The target is a DUF960 domain-containing protein from Bacillaceae, or possibly one domain of it.

Target sequence: MIEFYSWPLLKNYLITEYDFQEHGLEEAFSTFERKVILKHGLTTSAQPATFPFNWLTEDGVDVTLNFAFIFDEEEEEKKYAIVMY

Starting nanobody, numbered sequentially like the target: QVQLVESGGGLVQPGGSLRLSCAASGFTSSLSGMYWVRQAPGKGPEWLSHMSLVIGKAKYTDSVKGRFTISRDNAKNTLYLQMNSLKPDDTAVYYCVAVSYYYGETYYWGQGTQVTVSS

The predicted pose of the binder on its target:
Amino acid sequence: MIEFYSWPLLKNYLITEYDFQEHGLEEAFSTFERKVILKHGLTTSAQPATFPFNWLTEDGVDVTLNFAFIFDEEEEEKKYAIVMY
Amino acid sequence: QVQLVESGGGLVQPGGSLRLSCAASGFTSSLSGMYWVRQAPGKGPEWLSHMSLVIGKAKYTDSVKGRFTISRDNAKNTLYLQMNSLKPDDTAVYYCVAVSYYYGETYYWGQGTQVTVSS
């Protein structure tokens, strides 16, 4: 599991290391995050539920990553987690 | 922590070729990407090439496309930069740089290796 405490860090990782298309990424991810949090809430669980997000790379390859949206009680802030299977 | 050691620099004539190596050691499983960066005297750093360790994709800045090739030997934790058709303007110190997102965004730099392209 890899964790990010800010969208700018997560965005840079997705674009740089997964080669995600930047155009529209922030809007699509924000919509996805809002839908997940509205329906399921922000978790503090050590075993968080994950939700799939699909996006295209610059080469047109479909990539699906599994995200968790976690409230870190120690840091008192939201974090994003990518869960690898 | 991660340590990076570059090698393979030297003096070469214009039109020549050179292969740089970067040996990575330590907590290398935390690394997500690697770069080659050069700095010529009196200039800022130039980020030449990136290799994603997540998807294996290489990218290049326009100044080196078609002349330089980044590659990786997974078994040896070694990054390479093959430099062909070298020009005097390629004279610089070349750095291997690695990035980890394991403890927030952290960049690791090697000591650099000098490349001099001159008659």

All structures and changes in binding described here are computed predictions, not measurements.

Once Tyr101Ile+Glu105Leu is made, the binder is predicted to grip the target far more loosely than the parent, the best design so far. In the parent's CDR3, Tyr101 lies against target Ile2, Phe4 and Tyr13, Glu105 lies against target Leu9, and both hydrogen-bond to target Asn12. The new aliphatic side chains cannot make those bonds, but the mutant has no reliable modelled pose, and neither substitution can be singled out.

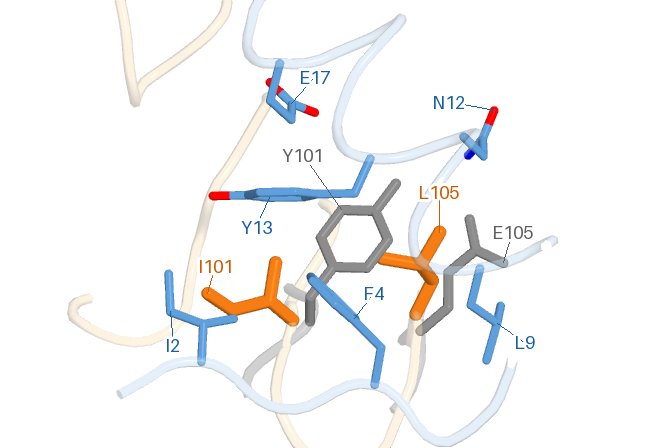
Tyr101Ile+Glu105Leu near target Ile2, Phe4, Leu9, Asn12 and Tyr13, with old side chains gray, new ones orange and target residues blue. These views use one predicted model apiece and draw its polar contacts as dashes; a bond that most other predictions lack is treated as absent in the text.

The Tyr35Asn mutant seems, in the model, to bind less strongly than the parent. Tyr35 in CDR1 only grazes target Thr16 and Glu17, and the shorter Asn loses touch with them. Binder Tyr101 gains contact with Glu17, while binder Glu105 leaves target Leu9. The ring may help support neighbouring binder residues.

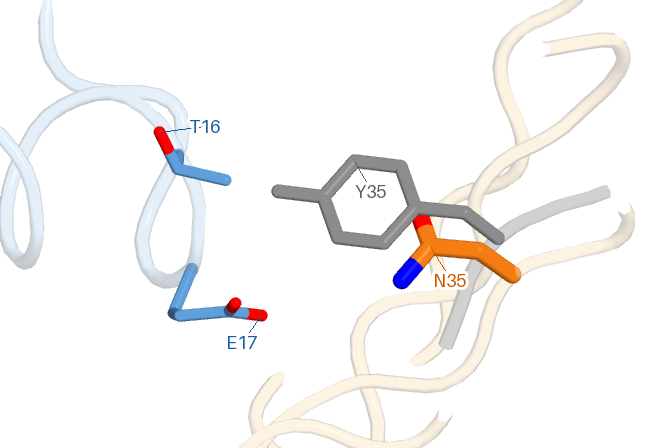
Tyr35Asn beside target Thr16 and Glu17.

After Ser52Gly, the binder is expected to show a large loss in affinity. Ser52 in CDR2 rests against target Glu17 and hydrogen-bonds to its backbone. Glycine removes the hydroxyl and may loosen the loop, and no dependable complex emerges.

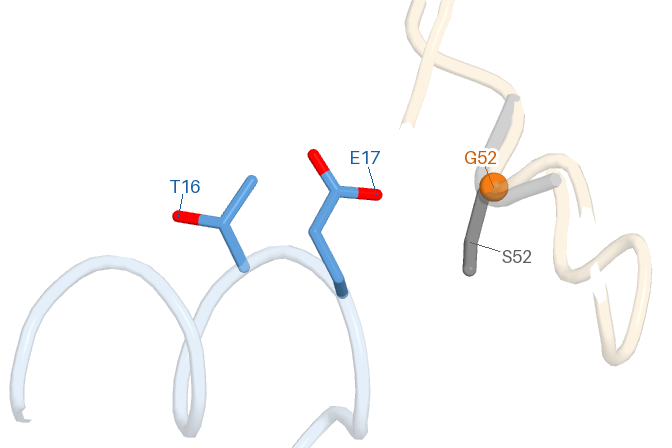
Ser52Gly, overlaid on the parent's pose, with target Thr16 and Glu17.

With Ile55Leu, predicted binding is diminished. Ile55 in CDR2 sits against target Tyr18, and Leu keeps that contact while also reaching target Glu17. The contacts do not explain the loss, though the β-branched shape of Ile may suit the loop better.

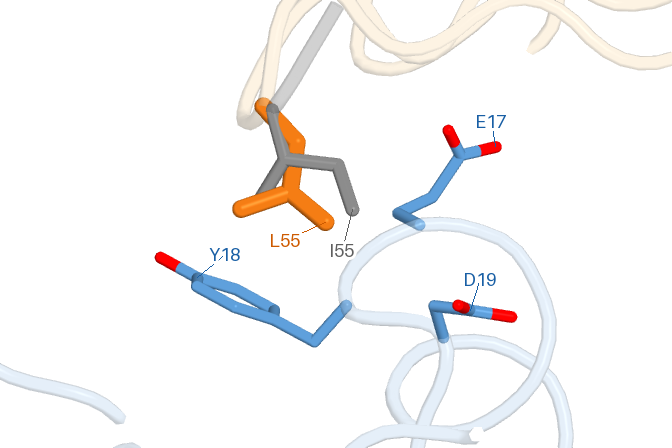
Ile55Leu near target Glu17, Tyr18 and Asp19.

Once Tyr101Asn is made, the binder is predicted to hold the target about as tightly as the parent does. Asn keeps contact with target Tyr13 but gives up Ile2, Phe4 and the hydrogen bond to Asn12. The ring thus appears dispensable, so its removal alone is unlikely to explain Tyr101Ile+Glu105Leu. The parent stays unchanged.

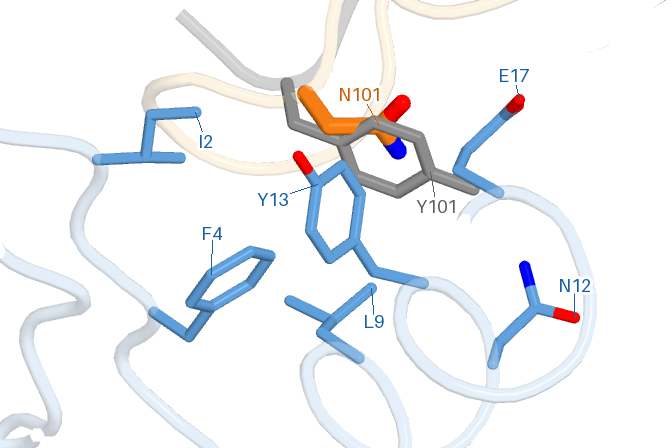
Tyr101Asn with target Ile2, Phe4, Leu9, Asn12, Tyr13 and Glu17.

The Gly33Arg mutant appears by calculation to bind far less strongly than the parent. Gly33 in CDR1 just brushes target Glu17. Arginine might seem a natural partner for that carboxylate, yet the mutant finds no convincing pose, perhaps because a long side chain has no room here.

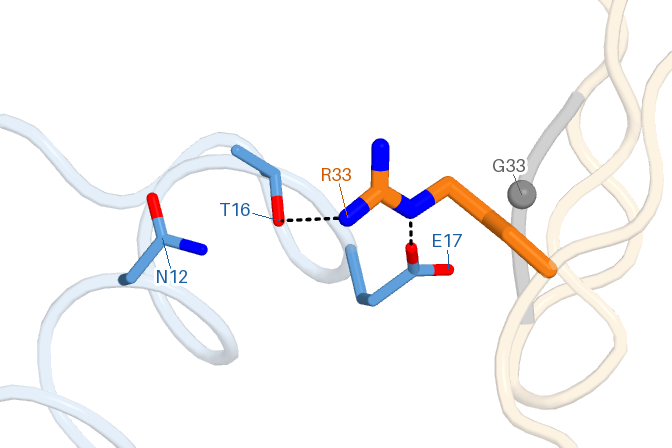
Gly33Arg near target Asn12, Thr16 and Glu17.

After Lys59Thr, the binder shows a predicted loss in affinity. Lys59 in CDR2 forms a salt bridge with target Asp19, whereas the short, neutral Thr makes no lasting contact. The lost charge pair is the likely cause.

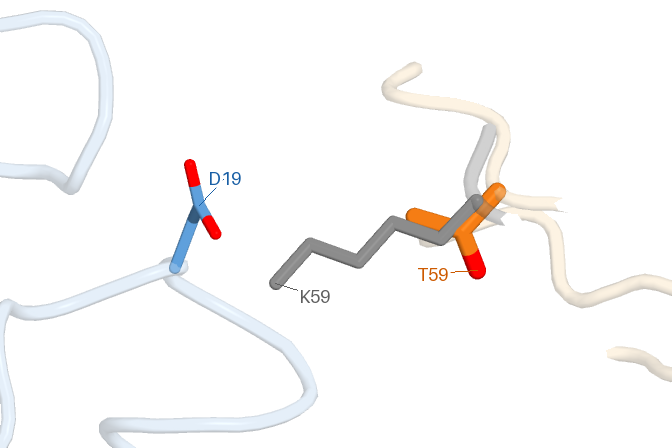
Lys59Thr beside target Asp19.

With Tyr102Asn, computed binding is enhanced. Tyr102 in CDR3 has no persistent target contact, and Asn only skims target Ile2. Elsewhere, binder Val54 gains contact with target Tyr13, and binder Tyr101 meets target Glu17 while losing its hydrogen bond to Asn12. Shedding an unused ring may let the loops settle differently. This mutant becomes the parent.

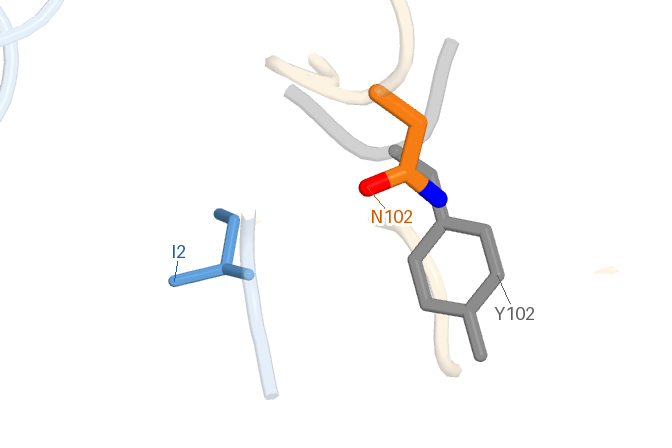
Tyr102Asn beside target Ile2.

Once Ser52Arg is made, the binder is expected to grip far more loosely than the parent. The small serine that bonds to the backbone of target Glu17 gives way to a long cation, and the model cannot place the binder reliably. Fit probably matters more here than complementary charge.

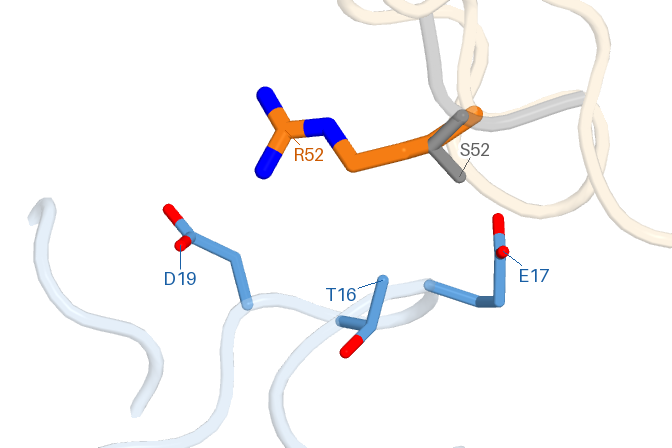
Ser52Arg near target Thr16, Glu17 and Asp19.

It seems from the prediction that Gly33Arg+Ile55Val binds much less strongly than the parent. No trustworthy pose remains to show the fate of the contacts with target Glu17 and Tyr18. Gly33Arg was similarly damaging alone and could account for the result, leaving the effect of Val55 unknown.

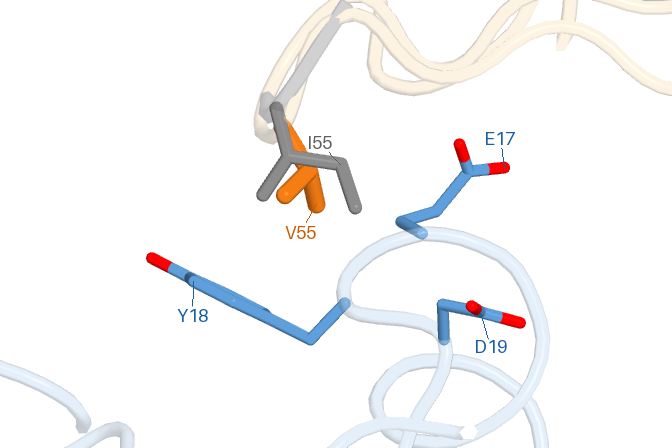
Ile55Val from the double mutant, overlaid on the parent's pose, with target Glu17, Tyr18 and Asp19.

After Ser52Thr+Gly104Asp, the binder shows a steep loss in predicted affinity. Thr keeps a hydroxyl but adds a methyl group where Ser52 meets target Glu17, while Asp puts a charge where Gly104 of CDR3 lightly touches target Leu9. The pose becomes uncertain. Earlier results make position 52 the suspect, but the two effects are not separated.

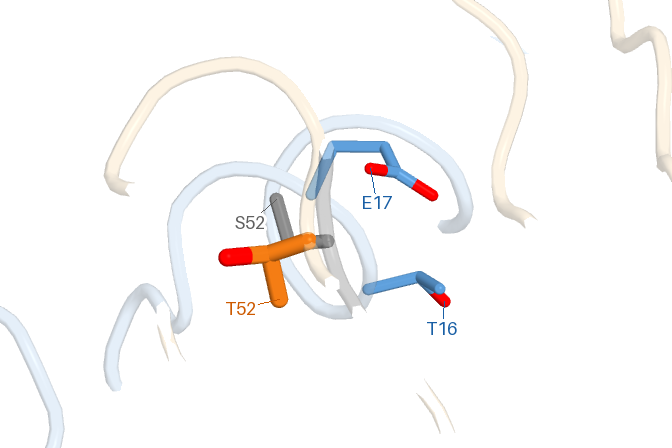
Ser52Thr from the double mutant, with target Thr16 and Glu17.

With Gly33Asp, modelled binding is greatly diminished. A carboxylate replaces the glycine next to target Glu17, and no well-defined complex results. Repulsion may contribute, but since both charges are poorly tolerated, crowding or a backbone shape requiring glycine is the simpler inference.

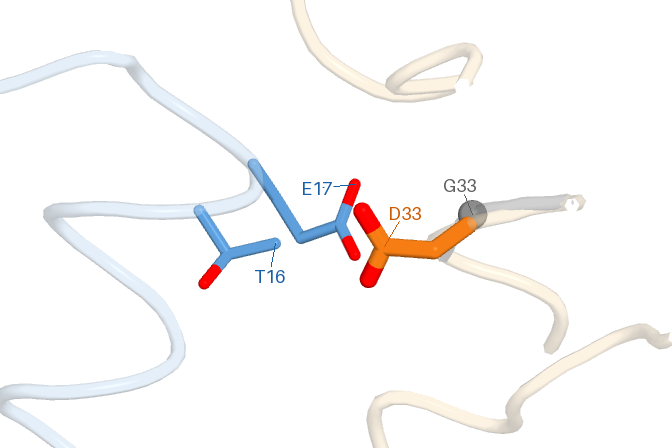
Gly33Asp, overlaid on the parent's pose, with target Thr16 and Glu17.

Once Met51His+Lys57His is made in CDR2, the binder is predicted to grip more loosely than the parent. His51 loses methionine's faint contact with target Glu17, and His57 merely approaches target Asp19 and Asp59, with which Lys57 forms salt bridges. Binder Ile55 gains contact with Glu17, and binder Tyr101 regains its bond to target Asn12. Trading lysine for a shorter, mostly neutral residue plausibly outweighs these gains, although His51 may share the cost.

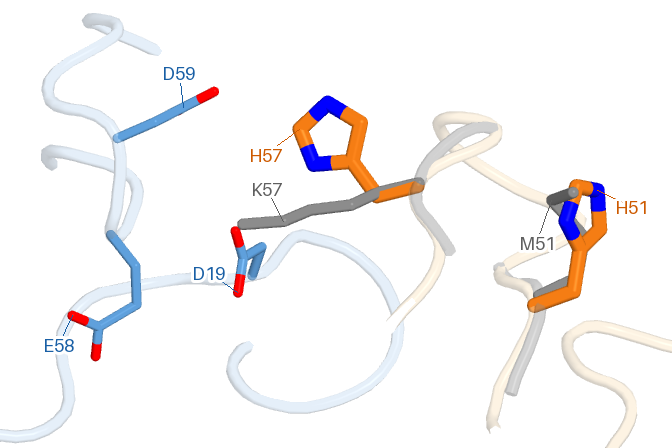
Met51His+Lys57His near target Asp19, Glu58 and Asp59.

The Tyr103Arg+Gly104Glu mutant seems, in the model, to bind more strongly than the parent. Tyr103 in CDR3 simply leans on target Tyr5. Arg keeps that contact, adds a hydrogen bond to it, and forms salt bridges with target Glu75 and Glu77. Glu104, like the glycine, only brushes target Leu9, while binder Tyr101 gains contact with target Asn12. The new charge pairs are a likely source of the gain, though neither substitution is tested alone. Both are carried forward.

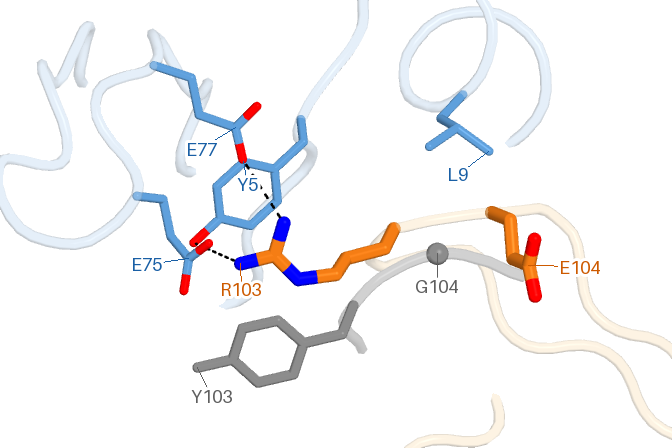
Tyr103Arg+Gly104Glu with target Tyr5, Leu9, Glu75 and Glu77.

After Leu31Ile, the binder is expected to gain affinity over the parent. Neither side chain at this CDR1 position makes steady contact with the target. However, binder Asn102 now lies against target Tyr5 and forms a main-chain hydrogen bond with it, while binder Val54 leaves target Glu17. The benefit is presumably indirect, perhaps through the seating of CDR3. This mutant becomes the parent.

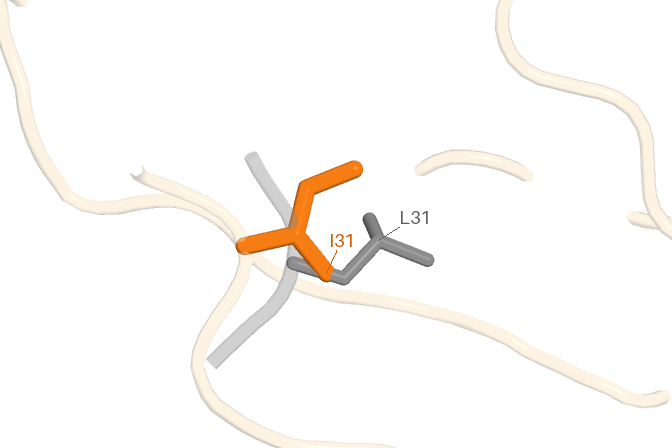
Leu31Ile, with no target residue close enough to be drawn.

With Ser32Glu+Asn102Lys, predicted binding is diminished. Glu32 in CDR1 keeps serine's contacts with target Tyr13 and Glu17 and adds Ile2. Lys102 loses asparagine's hydrogen bonds to the backbone of target Glu3 and Tyr5, and only grazes that region. Binder Val54 and Tyr101 gain contacts with target Glu17 and Leu9, respectively. The lost bonds, or a new negative charge beside Glu17, could explain the decline.

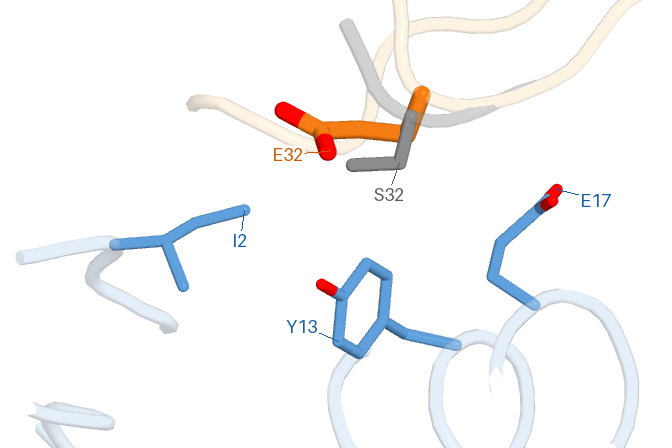
Ser32Glu from the double mutant, with target Ile2, Tyr13 and Glu17.

Once Glu105Leu is made, the binder is predicted to grip about as tightly as the parent, which is retained. The hydrogen bond to target Asn12 gives way to light contact with Leu9 and Asn12, so that bond seems to matter little. This points to Ile101, or the combination, as the problem in Tyr101Ile+Glu105Leu, although the parent has since changed.

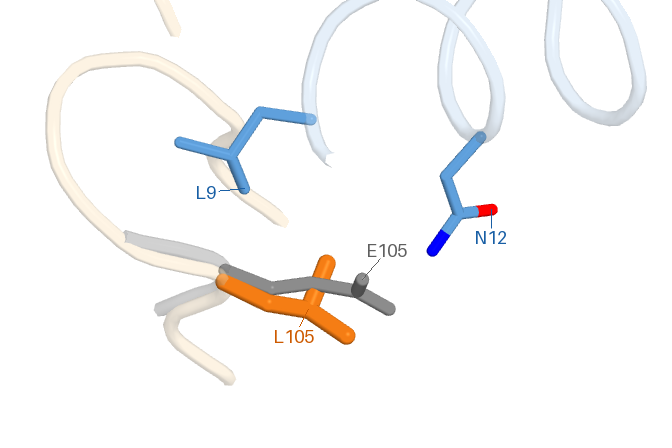
Glu105Leu beside target Leu9 and Asn12.

The Ser52Asn mutant appears by calculation to bind far less strongly than the parent. Asn keeps the hydrogen bond to the backbone of target Glu17 and adds a further bond to that residue. Yet binder Ser32, His50 and Val54 lose contact with target Glu17, Thr16 and Tyr13, respectively. The larger amide may wedge the surfaces apart, consistent with a site that needs both serine's hydroxyl and its small size.

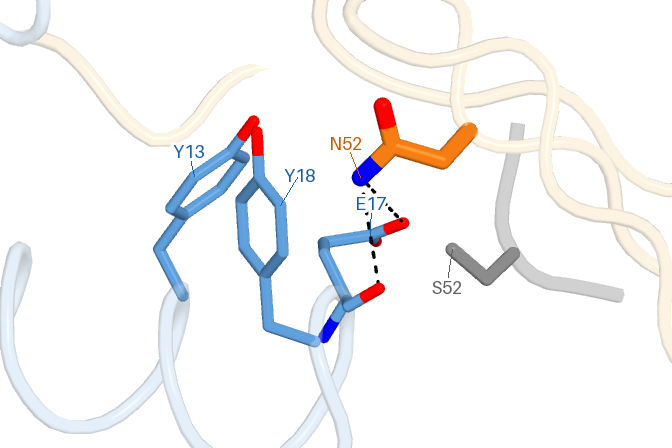
Ser52Asn with target Tyr13, Glu17 and Tyr18.

The best design overall carries Leu31Ile+Tyr102Asn+Tyr103Arg+Gly104Glu. It is predicted to bind far better than the starting nanobody, with a confidently modelled interface.

Final sequence: QVQLVESGGGLVQPGGSLRLSCAASGFTSSISGMYWVRQAPGKGPEWLSHMSLVIGKAKYTDSVKGRFTISRDNAKNTLYLQMNSLKPDDTAVYYCVAVSYNREETYYWGQGTQVTVSS

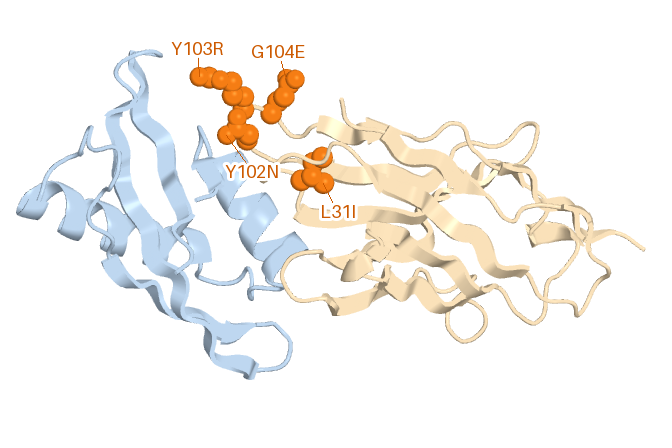
The final complex, with the target pale blue, the binder pale orange and side chains that differ from the start as orange spheres.

The predictions favor a close fit around the target helix bearing Tyr13, Thr16, Glu17 and Tyr18. Binder His50, Ser52 and Tyr101 hydrogen-bond to Glu17, while Ser32, Val54 and Ile55 cover the neighbouring tyrosines. Ser52 and Gly33 are the least tolerant positions tested, and arginine at either is strongly disfavored despite the nearby acid. Tyr35 is preferred to Asn, and Ile55 to Leu.

Long, positive side chains are favored at the flanking acidic patches: binder Lys57 at target Asp19 and Asp59, Lys59 at Asp19, and Arg103, introduced together with Glu104, at Glu75 and Glu77. Shortening or neutralizing these lysines is best avoided. At binder position 102, the predictions favor a small, polar Asn that bonds to the target backbone at Glu3 and Tyr5, apparently helped from a distance by Ile31. Binder positions 101 and 105 are more forgiving, accepting Asn and Leu respectively, but Ile101 together with Leu105 is disfavored.